The target is uncharacterized protein Os08g0218700/LOC_Os08g12160 from Oryza sativa subsp. japonica.

Target sequence: AKEEKPVVVLPPAAAPGEAPSADAAAFVRSCCDTALQADRDGSSFCYYHLLPYAAFFEGNQVKVAEVAATILSTNLWVYVDQLRKVQGGAGKGDPNLNACVDDFSVAAGENITREALQSLGRLAAAGNGKRSKEDLENAQKWIKGVEKPYNGGIGKASGCEIGYLFTYSDDLPAQKTLGYTFDTASSLINHIKL

Starting antibody Fv, numbered sequentially along each chain: VH: EVQLVQSGAEVKKPGASVKVSCKASGYTFTSYYIHWVRQAPGQGLEWIGWINPSGGSTYYNEKFQGRATLTADTSTSTAYLELSSLRSEDTAVYYCARHRYGWYYYFDLWGQGTLVTVSS VL: DIVMTQSPDSLAVSLGERATINCKSSQSVLYSEYNKNYLAWYQQKPGQPPKLLIYWASTRESGVPDRFSGSGSGTDFTLTISSLQAEDVAVYYCQQYYSYPTFGQGTKVEIK

Every structure here, and every verdict on whether a swap strengthens binding, weakens it or leaves it alone, is computed rather than measured.

What happens if we give the starting design, our first reference, heavy S54F in CDR-H2, light Y31W in CDR-L1 and light Y55G in the framework?

Result: Predicted affinity is about the same, so the reference stays. Heavy F54 lies along target G153 to K156 but loses serine's hydrogen bond to the G155 backbone. Light W31 reaches target Y180 and gives up a bond to the P173 backbone, while light G55 loses the contact with target D41. Gains and losses may cancel.

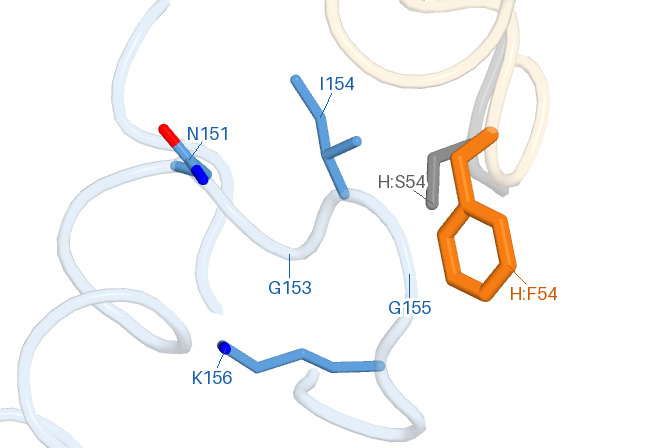
Heavy S54F beside target G153 to K156, with the old side chain gray, the new one orange and target residues blue. These views use one predicted model apiece and draw its polar contacts as dashes; the discussion ignores those that don't recur across predictions.

How about three swaps in CDR-H3: heavy G102H, W103F and Y105W?

Result: Predicted affinity is higher, and this mutant becomes the reference. Where glycine only grazed the surface, heavy H102 rests against target Y150, N151, I154 and I162 and hydrogen-bonds to N151. The smaller heavy F103 loses target Y79 and F104 but keeps Y150, I162, Q175 and L178. Heavy W105 holds target F166 and adds G163. The loop may fit this largely hydrophobic patch better, though no single swap can take the credit.

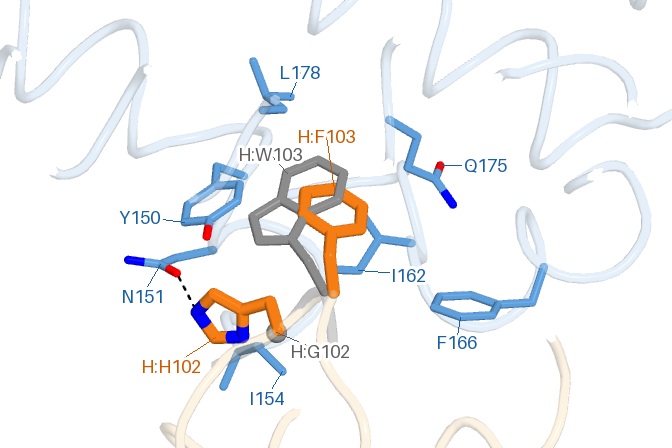
Heavy W103F and G102H among target Y150, N151, I162, Q175 and L178.

Staying in that loop, what do heavy Y104W, W105Y and L109S do?

Result: Together they are expected to hurt, and we drop them. Heavy Y104 hydrogen-bonds to the backbone of target K176, G179 and Y180, whereas tryptophan, lacking the hydroxyl, merely leans on Y180. Heavy Y105 loses target G163, and heavy 109 has no lasting contact either way. The missing bonds are a plausible cause.

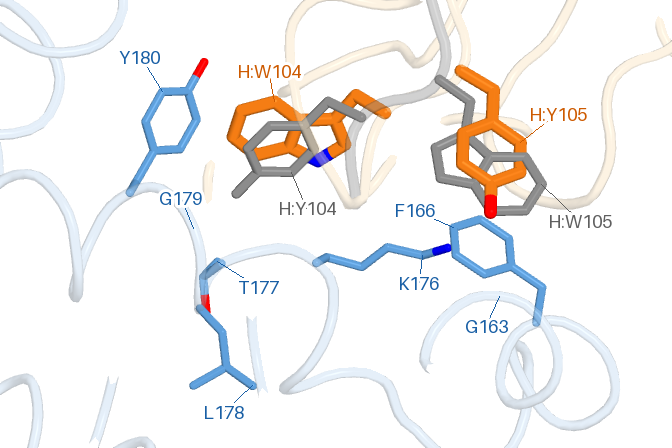
Heavy Y104W and W105Y with target G163, F166, K176, G179 and Y180.

What would you expect from heavy R100T, Y101R and H102G?

Result: Predicted affinity hardly moves, and the reference stands. Heavy 101 loses its hydrogen bond to target D39, glycine surrenders most of histidine's contacts, and heavy 100 has no steady partner before or after. Heavy F103 picks up target F166, but the contacts do not really explain why the losses cost so little.

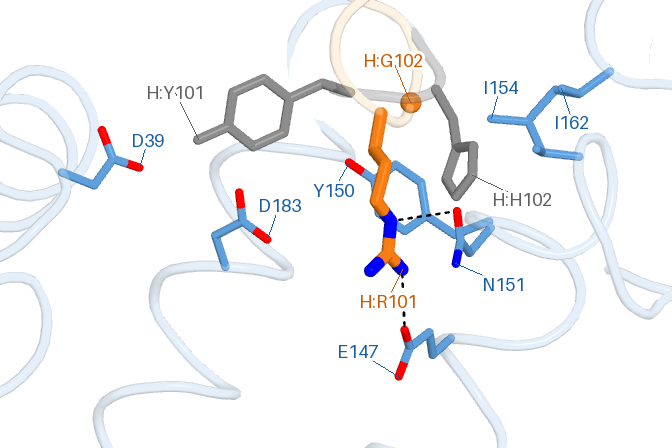
Heavy H102G and Y101R near target D39, Y150, N151 and I154.

And if heavy H102G is paired with light S99K in CDR-L3?

Result: The pair is expected to be neutral and is not kept. The bond to target N151 disappears again, as does heavy Y101's bond to target D39. Light S99 only brushed target F166 and S169, while the longer, positive lysine forms a salt bridge with D170. That could be compensation, or histidine may simply contribute little in this reference.

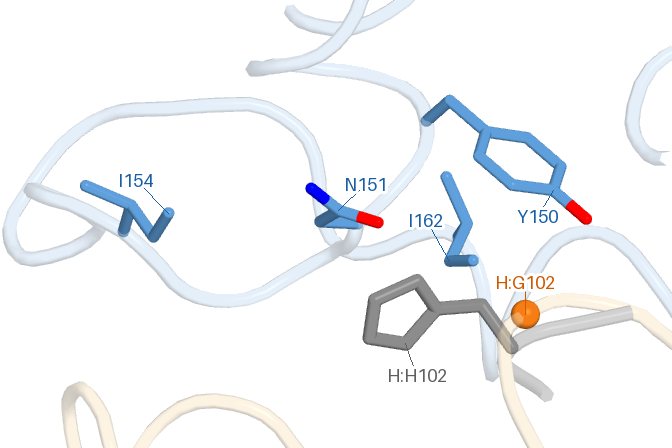
Heavy H102G facing target Y150, N151, I154 and I162.

How does a mutant with heavy R100S and H102L compare?

Result: Predicted affinity is level with the reference, which we retain. Leucine covers target Y150, N151 and I162, though its side chain cannot hydrogen-bond, and heavy 100 still makes no stable contact. The bond to target N151 looks dispensable.

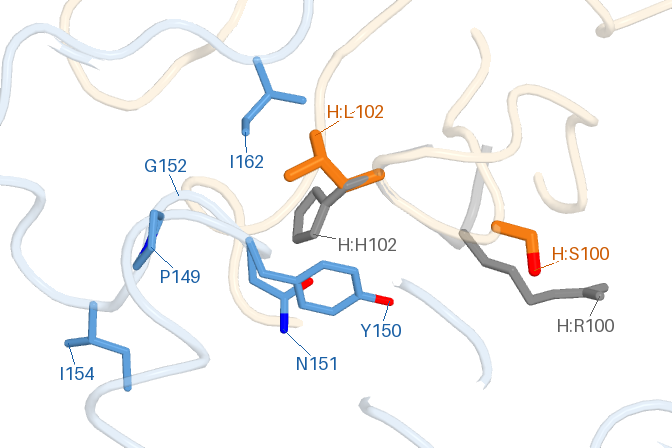
Heavy H102L and R100S with target Y150, N151, I154 and I162.

What follows from heavy S54N and S57N in CDR-H2, plus light Q27K in CDR-L1?

Result: The set is expected to help, and all three swaps enter the reference. Heavy 54 exchanges contact with target I154 for hydrogen bonds to the G153 and G155 backbone. Heavy 57, already beside target E161, now bonds to it and touches Y164. Light 27, previously unengaged, forms a salt bridge with target D170. Amide donors and a positive charge plausibly suit these backbone and acidic groups, but their shares cannot be separated.

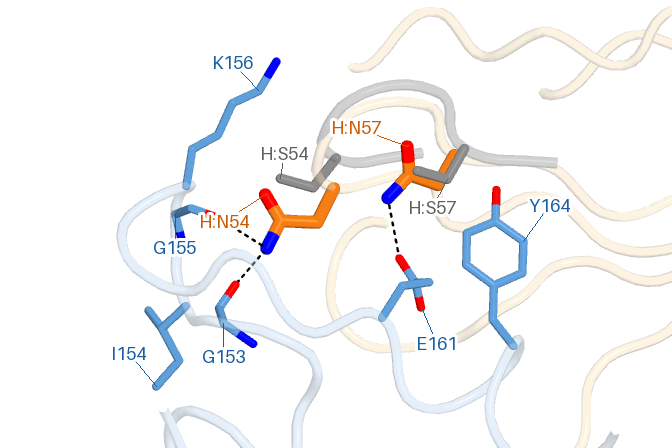
Heavy S54N and S57N alongside target G153, G155, E161 and Y164.

Where do heavy N52Y and G55E in CDR-H2, combined with light Y31W, take us?

Result: Predicted affinity is far lower, and the mutant is discarded. It cannot be placed reliably on the target, so we can reason only from the old contacts. Heavy N52 bonds to target E161, heavy G55 sits near target K156, and light Y31 bonds to the target P173 backbone. Light Y31W appeared earlier in a neutral mutant, so suspicion falls on added bulk or negative charge near target E161.

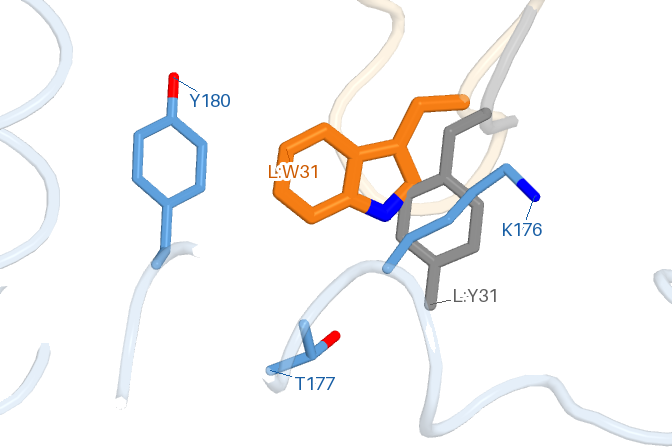
Light Y31W near target K176, T177 and Y180, with the old binder laid onto the new pose.

What about heavy G55S, together with heavy R100S and L109S?

Result: This mutant has higher predicted affinity and takes over as the reference. Heavy S55 settles against target K156 and offers its hydroxyl to E161. Neither heavy 100 nor 109 steadily touches the target before or after, yet CDR-H3 contacts shift: heavy Y101 bonds to target D183, and heavy H102 leaves target N151 for the G179 backbone. The benefit could come from the serine's bond, the rearranged loop, or both.

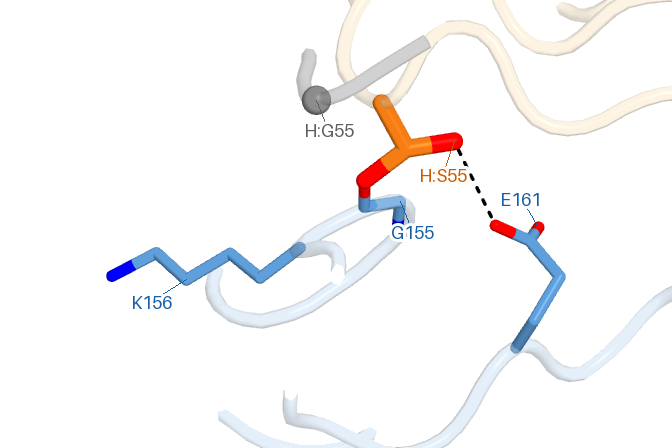
Heavy G55S next to target G155, K156 and E161.

What does heavy H102F do on its own?

Result: It is expected to hurt, so histidine stays. Heavy H102 now hydrogen-bonds to target D183 and the G179 backbone. Phenylalanine still meets target Y150 and G179 and adds F182, but makes neither bond, and heavy Y101 loses its bond to D183 too. Histidine's polar ring seems to matter more in this arrangement than in the earlier one, which tolerated glycine and leucine.

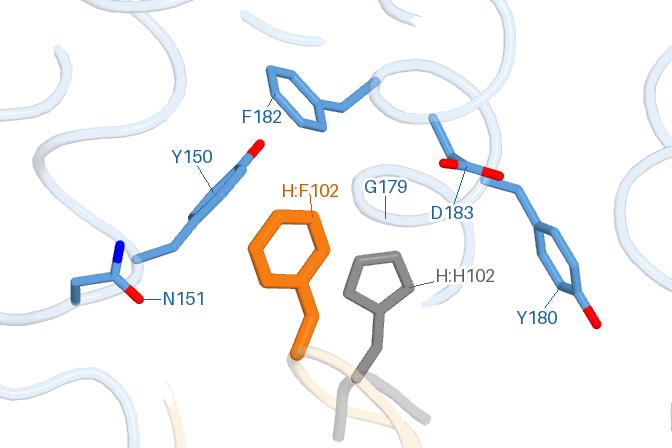
Heavy H102F among target Y150, G179, F182 and D183.

Back in CDR-H2, how do heavy N54Y and N57H fare?

Result: There is little change in predicted affinity, and neither is adopted. Heavy N54 by now only skims target I154 and G155, whereas tyrosine spreads over I154 to A157 and bonds to the G155 backbone. Heavy H57 preserves the bond to target E161 and the contact with Y164. As with phenylalanine earlier, more coverage from heavy 54 brings no evident gain.

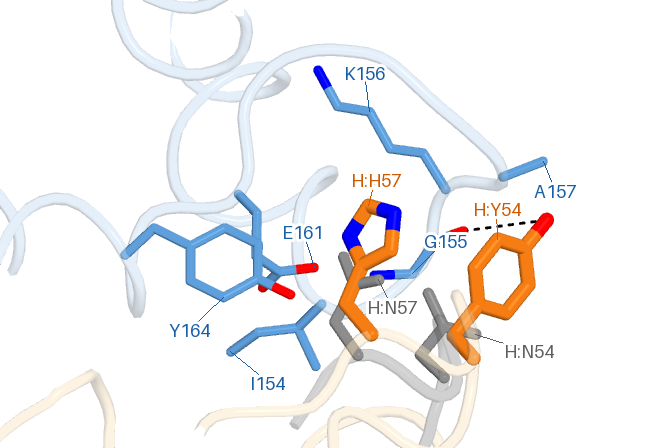
Heavy N54Y and N57H beside target I154 to A157, E161 and Y164.

What is your guess for heavy Y101H and H102L with light S99K?

Result: Predicted affinity holds roughly steady, leaving the reference in place. Heavy H101 keeps a bond to target D183 and adds one to Y150, but loses Y180. Heavy L102 gives up the bonds to target G179 and D183 and lies against Y150, N151 and I162. Light 99 trades a bond to the target F166 backbone for a salt bridge with D170.

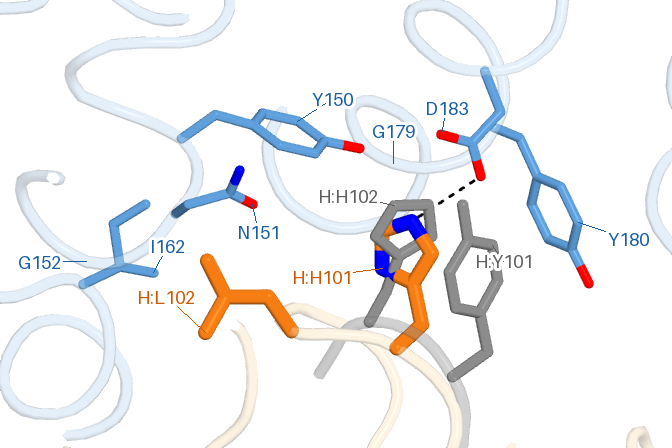
Heavy H102L and Y101H with target Y150, N151, I162, G179 and D183.

And heavy Y101H and H102L without the light swap?

Result: Predicted affinity is slightly lower than for the reference, so we pass. Heavy H101 still bonds to target D183, though not to Y150, and leucine again lacks histidine's bonds. Comparison with the previous mutant suggests that light K99 offsets a small loss, perhaps through its salt bridge.

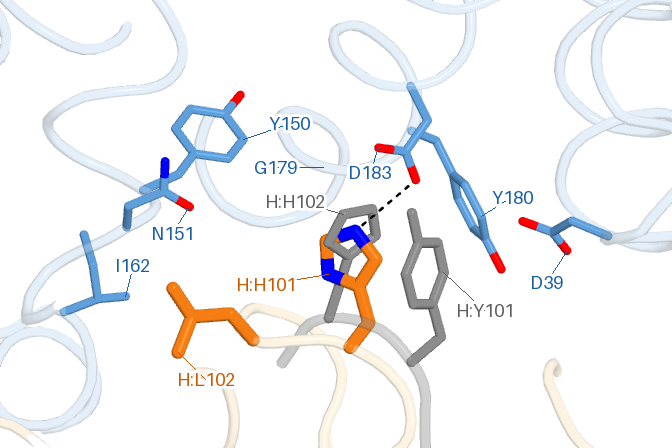
Heavy H102L and Y101H near target Y150, I162, G179, Y180 and D183.

What comes of light N35R in CDR-L1?

Result: It is expected to make no real difference and is left out. Asparagine has no consistent target contact, and arginine only just reaches target Y48, probably too lightly to matter.

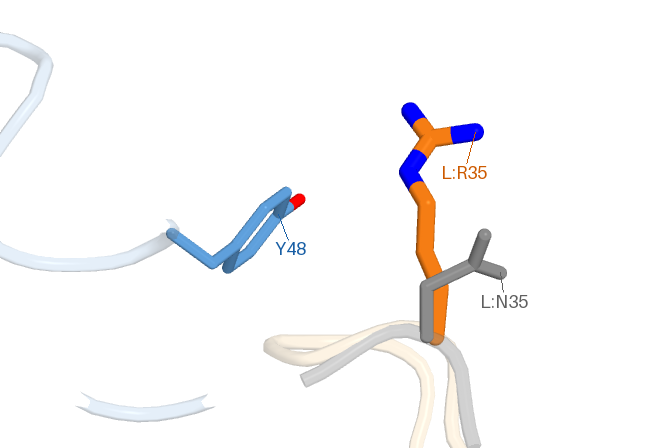
Light N35R beside target Y48.

The best design overall carries heavy S54N, G55S, S57N, R100S, G102H, W103F, Y105W and L109S with light Q27K. Its predicted affinity is far higher than the starting design's, and its interface is modelled with confidence.

Final sequence: VH: EVQLVQSGAEVKKPGASVKVSCKASGYTFTSYYIHWVRQAPGQGLEWIGWINPNSGNTYYNEKFQGRATLTADTSTSTAYLELSSLRSEDTAVYYCARHSYHFYWYFDSWGQGTLVTVSS VL: DIVMTQSPDSLAVSLGERATINCKSSKSVLYSEYNKNYLAWYQQKPGQPPKLLIYWASTRESGVPDRFSGSGSGTDFTLTISSLQAEDVAVYYCQQYYSYPTFGQGTKVEIK

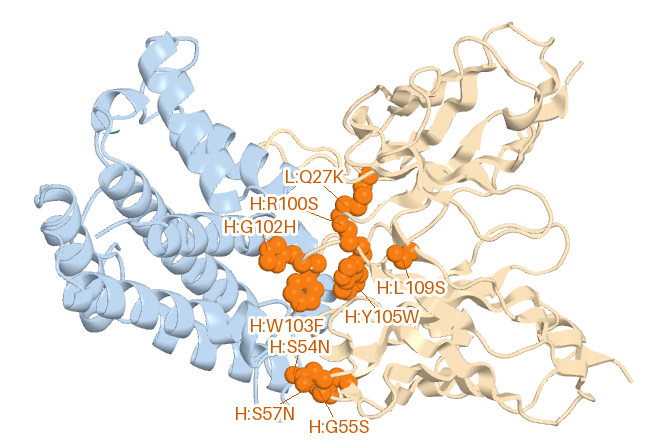
The whole final complex, with the target pale blue, the binder pale orange and side chains that differ from the start as orange spheres.

So what does this target want? Around target E161, the predictions favor hydrogen-bond donors: heavy Y33 and the compact N52, S55 and N57. Across target Y150, I162, G163, Y164 and F166, they favor aromatic rings, supplied by heavy W50, Y59, F103 and W105 and light Y100. From target K176 to D183, they favor rings that also hydrogen-bond, namely heavy Y101, H102 and Y104. Light Y31, Y34, Y38 and Y98 surround target K176 and T177, and a lysine such as light K27 suits target D170. Since the retained swaps came in groups, and several of these positions were never varied, individual roles remain inferences.

The predictions argue against combining bulk at heavy 52 with an acid at heavy 55, against tryptophan at heavy 104, and against a nonpolar heavy 102 once histidine engages target G179 and D183. Extra bulk at heavy 54 or light 35 shows no reward. Overall, they favor matching the target's polar groups while keeping its hydrophobic patch covered.